# Minibinder variants against 5-formyltetrahydrofolate cyclo-ligase

The target was 5-formyltetrahydrofolate cyclo-ligase from Bacteroidales.

Target sequence: MATKTDIRRDIRQLKRMLTDEQKAIAASKCFSRLEQCQEFIDADRILVYASLPDEISTDEFISRWYGRKQIFLPRVNGDDLDILPYRPGDTAEGAFGIDEPTGNECRDISEIDLVVVPAMAFDRRGNRLGRGRGFYDRLLHNATCPLIGAAYAIQIVEHIPAEPHDIKIPTIVTDEETIRIQQYGISNS

Starting binder sequence: MSEEEYEEALDWARVLLEYELKKNGISEDELDENKEIVEKRMKKIAKEVGVDFEDFKEAYLEYVKEQ

A model of the two together, with the target as the first chain:
């Protein structure tokens, strides 16, 4: 059984093998699949991550849908994430040296129609391996809206060790497929 | 801090460094040429993340060599 450390190391190595062209194609395919999901079609207010270099890119998705959907980005505030509107050119260097949205118009998770969730890895049971800081687990604790994970196909692993309080992600989009995890109580067959 | 938590912190530090390098147009092939500025940024990141600079530097250089 692979440990979290083993999974992170293996995923890191696999991602390094991707060229910039491969990453761009994968991002296009992944977000095209997201755009076909009913959860996205129905959503007006969308919280999406601003991709770091090792995450499947949201740059084209954000650019395409800005002005057509209400796009929100996370901002680090201590141990938590604030939810702020995305506005082109309205960013400043924030926590950890990452460019983040500015302003005071923080929104509550209850106002969000869809969250697009990053990860180090996902498995086919809806488990998510994050960076170990718990930001998304805390942010999404009270979320009632749909959650969709976005990742490269190579980030789908066989098994992720899970804690009882970890958030489950019921739908995952990758450059190769859309994974729908049967939710307990709905798919009790 | 557990060993697992420390490795997670080192990995986060690497991601932050990669963000900074990309933002400043510094590729992995140019690390030696830009040693002073790269190390200055590594020290700042190590402090913010809560890891030892030498641990981070060693881990990052090993990571770069794994290609």
């Amino acid at each position: 059984m692979a440990t979290k450390t083993d999974i992170r190391r293996d995923i890191r190595q696999l991602k390094r093998m991707l060229t910039d062209e491969q990453k761009a194609i994968a991002a296009s395919k992944c977000f095209s699949r997201l755009e076909q999901c009913q959860e996205f079609i129905d959503a007006d207010r969308i919280l999406v991550y601003a991709s770091l270099p090792d995450e499947i890119s949201t740059d084209e998705f954000i650019s395409r849908w800005y002005g057509r959907k209400q796009i929100f980005l996370p901002r680090v505030n201590g141990d938590d994430l604030d939810i702020l509107p995305y506005r082109p050119g309205d960013t400043a260097e924030g926590a950890f040296g990452i460019d983040e949205p500015t302003g005071n118009e923080c929104r509550d998770i209850s106002e969000i129609d869809l969250v697009v969730v990053p990860a180090m890895a996902f498995d086919r049971r809806g488990n998510r391996l994050g960076r170990g800081r718990g930001f998304y687990d805390r942010l999404l604790h009270n979320a009632t809206c749909p959650l969709i994970g976005a990742a490269y196909a190579i980030q789908i692993v066989e098994h992720i060790p899970a804690e009882p309080h970890d958030i489950k992600i019921p739908t995952i989009v990758t450059d190769e497929e859309t994974i729908r995890i049967q939710q307990y109580g709905i798919s009790n067959s | 801090m557990s060993e697992e938590e420390y490795e997670e912190a080192l990995d986060w530090a690497r991601v932050l460094l990669e963000y900074e390098l990309k933002k400043n147009g510094i590729s992995e092939d140019e690390l030696d040429e830009n040693k002073e500025i790269v190390e200055k940024r590594m020290k700042k990141i190590a402090k913010e993340v809560g890891v030892d600079f030498e641990d981070f530097k060693e881990a990052y250089l090993e990571y770069v060599k794994e290609q």

All complexes were modeled, and the binding outcomes drawn from them were predicted rather than measured.

## K22→M

Replacing K22 in helix 1 of the starting binder with methionine reduced predicted binding. The lysine had only grazed target P53, whereas methionine rested against it. Elsewhere, target R16 traded its salt bridge with binder E28 for one with E66. These contacts did not clearly explain the decline.

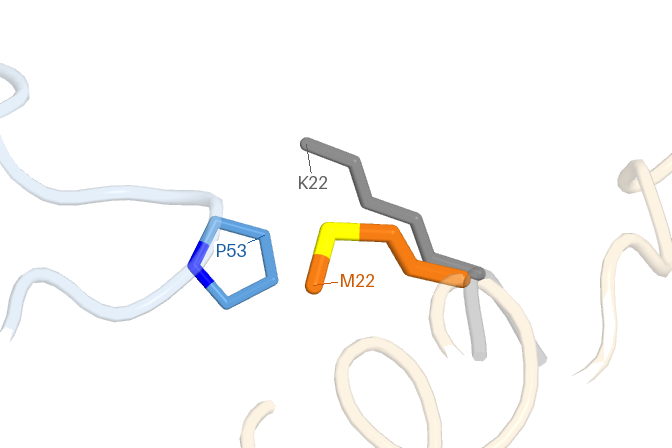
K22→M beside target P53, with the old side chain in gray, the new one in orange and the target residue in blue. Dashes in these pictures mark polar contacts in a single prediction; only those that persist from model to model count as bonds in the text.

## E8→Y

With E8→Y in helix 1, computed binding went down. The glutamate had formed a salt bridge with target R8. Tyrosine hydrogen-bonded to that arginine and reached target G132, but these contacts apparently could not make up for the lost charge pair.

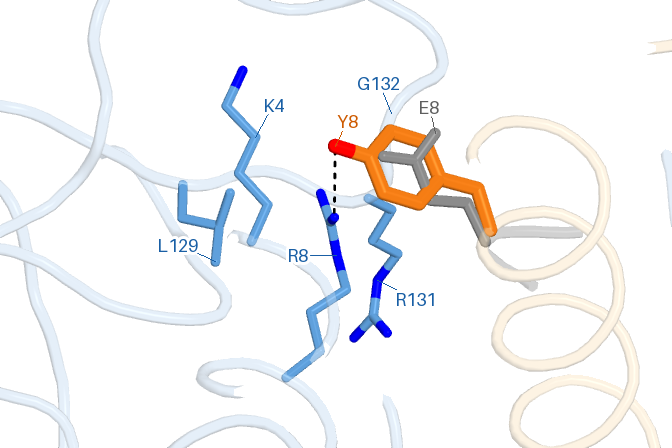
E8→Y among target K4, R8, R131 and G132.

## E4→W

The helix 1 replacement E4→W left predicted binding essentially unchanged. E4 had brushed target K4, T5 and R8, and tryptophan brushed only T5, suggesting a peripheral position with little for a large ring to cover. Binder E7 and E8 gained salt bridges, while W12, R14 and E28 lost contacts.

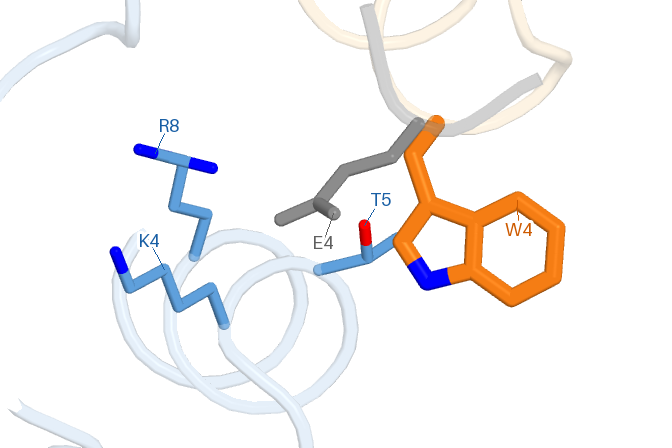
E4→W near target K4, T5 and R8.

## V49→L

By the model, the V49→L variant was about as likely to bind as the starting design. Both side chains lay against target F96 from helix 2, and the larger one found no new partner.

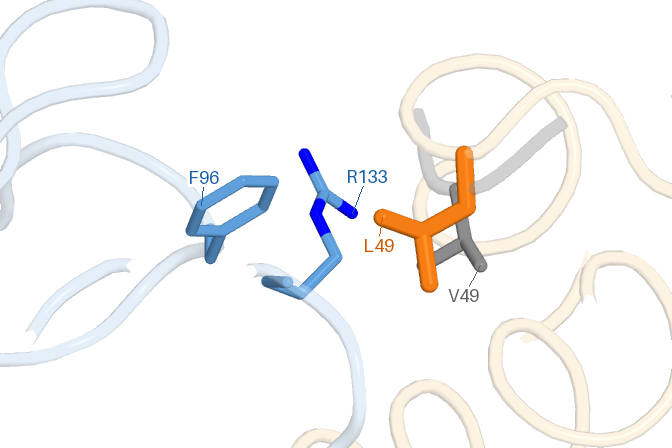
V49→L with target F96 and R133.

## W12→Y and R14→G

Together, W12→Y and R14→G in helix 1 lowered computed binding. Tyrosine kept the tryptophan's contacts with target F96, R131 and R133, but not L52 or I98. Glycine removed a positive charge near target R12 along with most of the packing there, and binder V15 lost contact with target R131. Glycine may also have destabilized the helix, though neither replacement was tested alone.

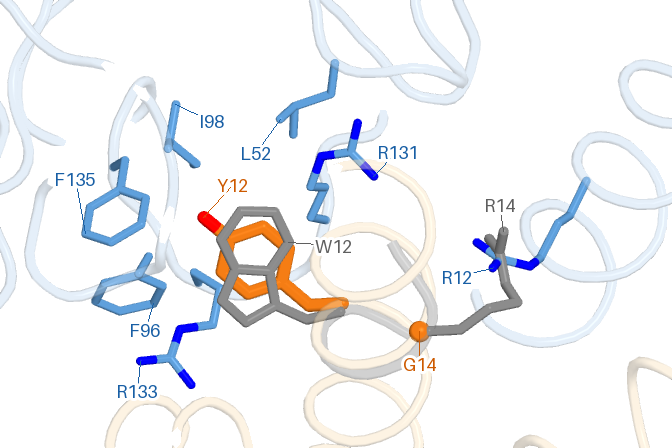
W12→Y and R14→G with target R12, L52, F96, I98, R131 and R133.

## E28→D and Y63→Q

Predicted binding stayed about level with E28→D in helix 2 and Y63→Q in helix 3. The shorter aspartate lost the salt bridge to target R16. Glutamine still lay against R16, but lacked the tyrosine's hydrogen bond to it and its packing against target R12. Those interactions seemed dispensable, although binder E7 also gained contact with target T5.

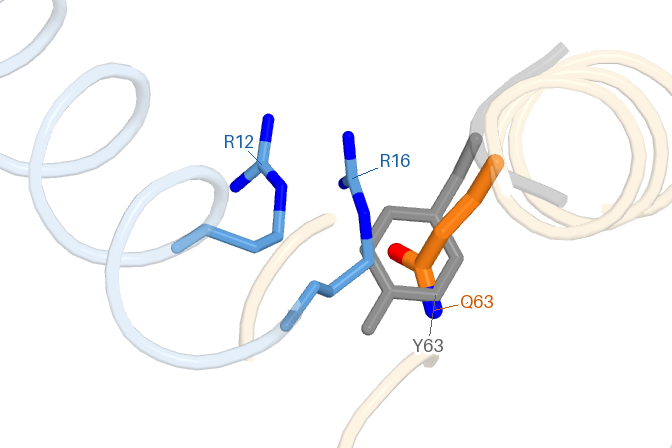
Y63→Q next to target R12 and R16.

## V15→T

V15→T in helix 1 made little difference to computed binding. Valine had nestled against target L52, D54 and R131. Threonine, similar in size, kept the L52 contact and hydrogen-bonded to the other two. The new bonds may only have repaid the cost of taking a hydroxyl out of water.

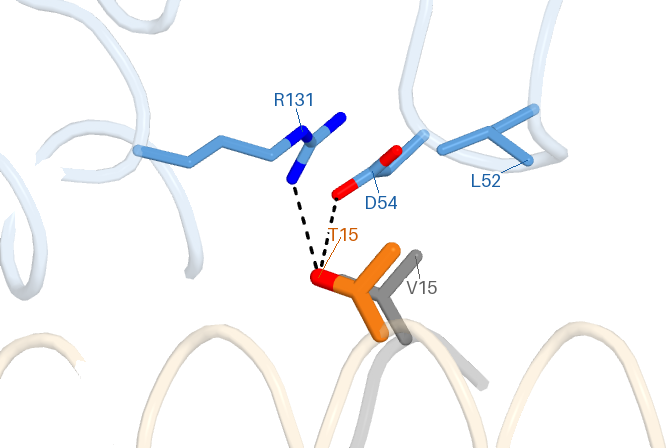
V15→T among target L52, D54 and R131.

## R14→Y

After R14→Y, predicted binding was roughly unchanged. Tyrosine preserved the packing against target R12 without placing a positive charge beside it, which suggested that the repulsion had cost little. The starting design remained the running best.

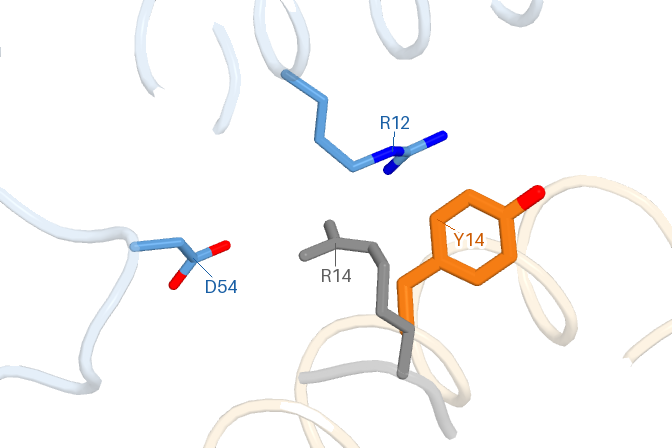
R14→Y with target R12 and D54.

## Y19→D and L21→I

A variant carrying Y19→D and L21→I in helix 1 was far less likely to bind, by the model, and could not be placed reliably on the target. Y19 had lain against target L52, P53 and I98 and hydrogen-bonded to both the backbone and side chain of D99. Binder L21 had made no lasting contact. The likelier cause was therefore the aspartate, which removed the ring and introduced a negative charge near an acidic target residue.

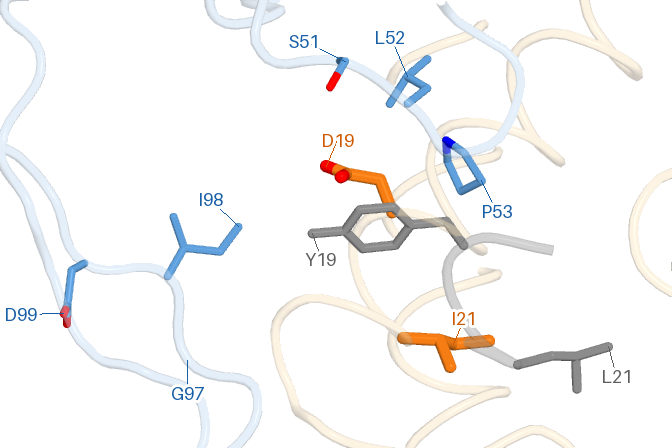
Y19→D and L21→I with target L52, P53, I98 and D99.

## W12→F

W12→F improved predicted binding, and this variant became the running best. Phenylalanine retained target F96, R131 and R133 as partners while giving up L52 and I98. Binder V15 also lost its contact with target R131, and binder E28 its salt bridge to target R16.

The contacts alone did not explain the gain, since tyrosine had touched the same residues in the earlier paired variant. A compact, wholly nonpolar ring may have fitted more comfortably between the target's phenylalanine and arginines.

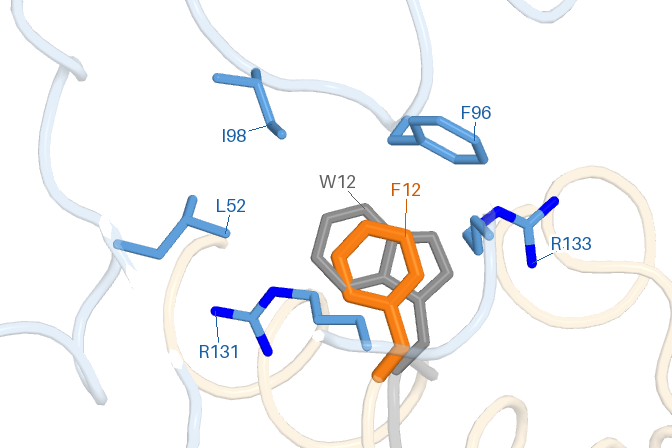
W12→F among target L52, F96, I98, R131 and R133.

## E8→Y and A9→L

Computed binding fell when E8→Y and A9→L were added to helix 1 of the F12 design. Tyrosine touched target R8 and G132, but gave up the salt bridge to R8 and the packing against R131. Position 9 only skimmed target R133 before and after, while binder F12 lost contact with that arginine. The result echoed E8→Y alone, again suggesting that the charge mattered.

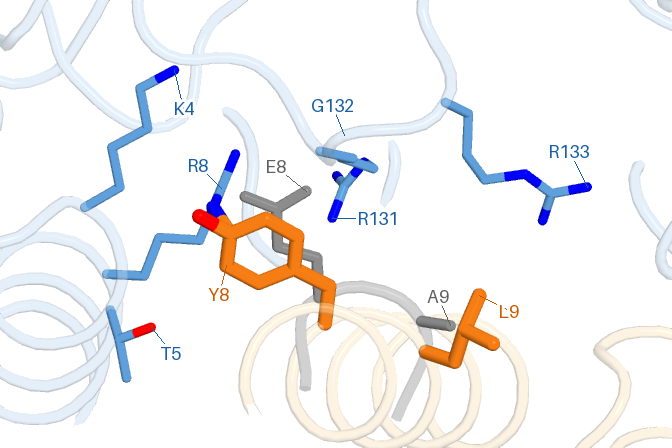
E8→Y and A9→L near target R8, R131, G132 and R133.

## E8→Y and Y19→D

Combining E8→Y with Y19→D sharply reduced predicted binding and left no dependable model of the complex. The pair removed both the acid that paired with target R8 and the tyrosine that engaged target P53, I98 and D99. Because the other E8→Y variants had stayed docked, Y19→D probably accounted for more of the loss.

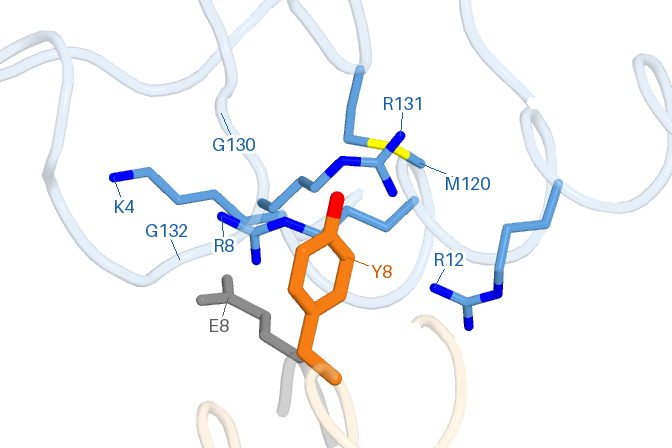
E8→Y with target R8, R12, R131 and G132.

## E8→R and D11→G

With E8→R and D11→G, computed binding dropped steeply, and the binder's position became uncertain. In the running best, these helix 1 acids had formed salt bridges with target R8 and R12, respectively. Reversing one charge and deleting the other likely spoiled the match to this basic helix, though the two effects could not be separated.

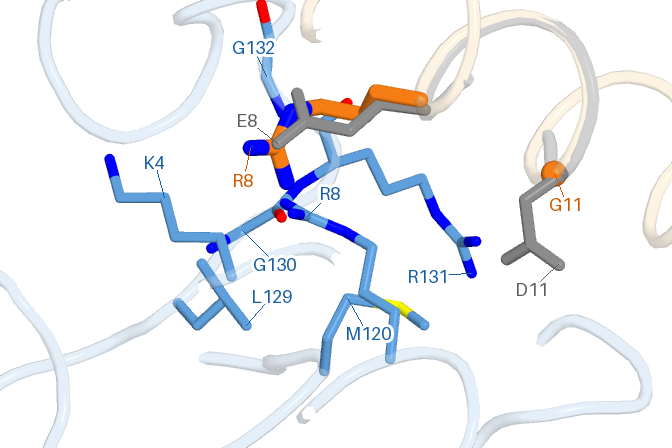
The E8→R and D11→G variant overlaid on the earlier design's pose, with target K4, R8, R131 and G132.

## F12→R

F12→R alone made the design much less likely to bind, by the model, and no trustworthy binding arrangement emerged. The ring had sat against target F96, R131 and R133. Arginine presumably sacrificed that packing while bringing a positive charge toward two others.

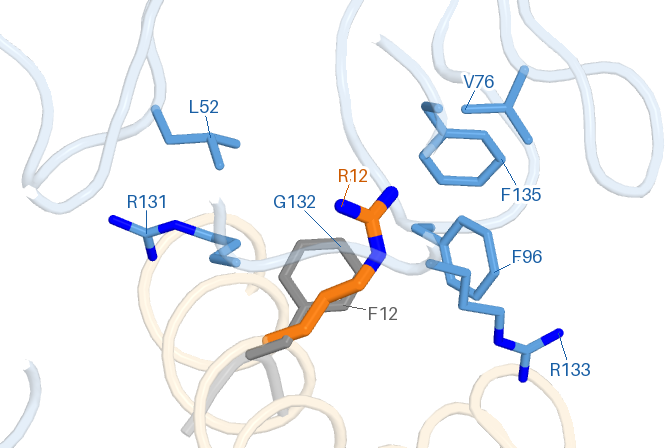
F12→R with target L52, F96, R131 and R133.

## F12→I and L16→Q

Predicted binding was greatly reduced by F12→I with L16→Q, and the model did not settle on a placement. Both original helix 1 residues had touched target F96, with L16 also covering target I98. Losing the flat ring, adding a polar amide, or both could have disrupted this hydrophobic cluster.

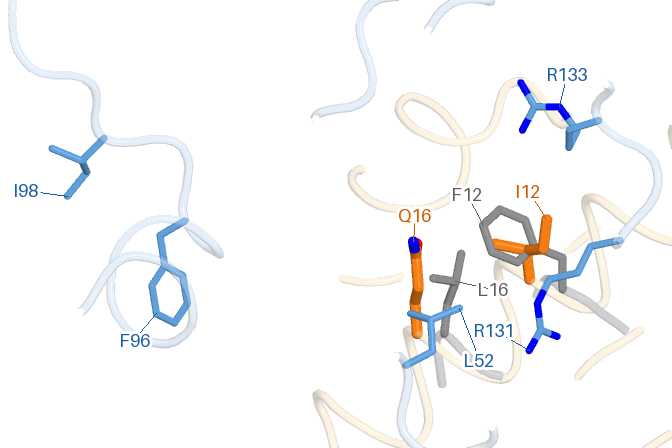
F12→I and L16→Q with target L52, F96, I98, R131 and R133.

## F12→W and Y19→F

Pairing F12→W with Y19→F sent computed binding far down, with no reliable docking. Restoring W12 meant that this variant differed from the starting design only by the hydroxyl of Y19. Since that design had docked, the result pointed to the hydroxyl's hydrogen bonds with target D99 as an important anchor.

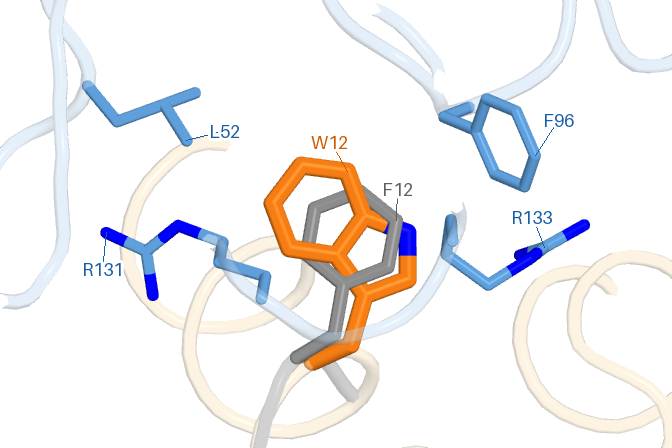
F12→W beside target L52, F96, R131 and R133.

## E20→F and E30→D

Computed binding went up with E20→F in helix 1 and E30→D in helix 2, and both were kept alongside F12. E20 had sat near the like charge of target E93. F20 made no persistent target contact, nor did position 30 before or after, but binder R41 gained a salt bridge to E93. Removing the acid may have relieved repulsion and favored that pairing, although neither replacement was isolated.

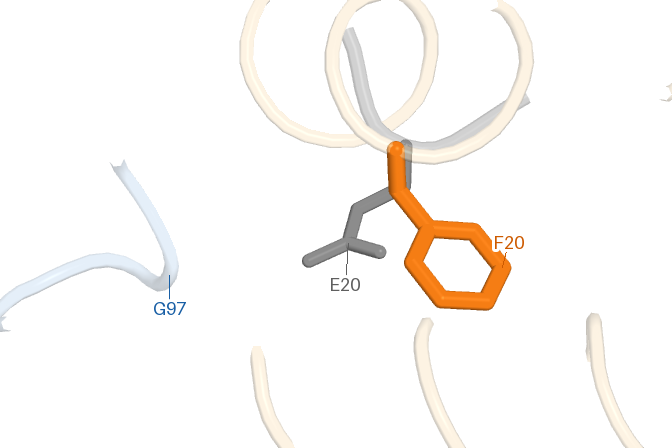
E20→F with target G97.

## The design with W12→F, E20→F and E30→D

The best design overall carried these three replacements. Its predicted binding was greatly improved over the start, and its interface was modeled with confidence.

Final binder sequence: MSEEEYEEALDFARVLLEYFLKKNGISEDDLDENKEIVEKRMKKIAKEVGVDFEDFKEAYLEYVKEQ

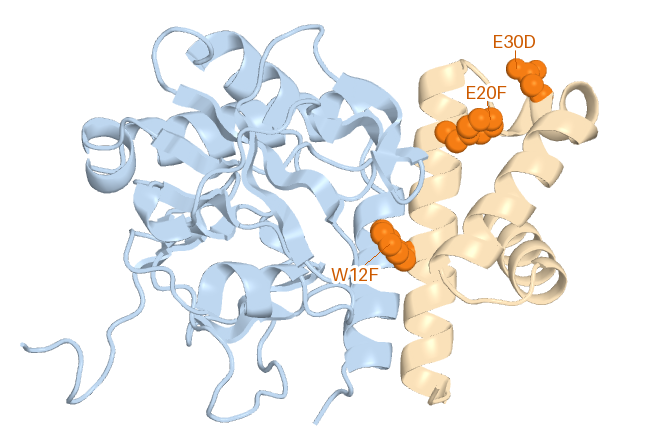
The final complex, with the target in pale blue, the binder in pale orange and the side chains that differ from the start as orange spheres.

## What the predictions favored

Binder helix 1 carried most of the interface. The predictions favored phenylalanine at position 12 against target F96, R131 and R133, and tyrosine at 19, with its ring against target L52, P53 and I98 and its hydroxyl available to D99. Between them, binder position 15 accepted valine or threonine, and nonpolar L16 covered target F96 and I98. Acids at binder positions 8 and 11 matched target R8 and R12. The evidence for positions 11 and 16 came only from paired replacements.

Near target E93, the favored design had no acid at position 20 and offered the basic R41 and K44 instead. Binder positions 4, 28, 49 and 63 tolerated the replacements tried, as position 14 did tyrosine, without a predicted gain.

The predictions argued against removing the ring or hydroxyl of binder Y19, putting a positive charge at 12, giving up the acid at 8, or using methionine at 22. Less directly, they disfavored glycine within helix 1 and a polar side chain at 16.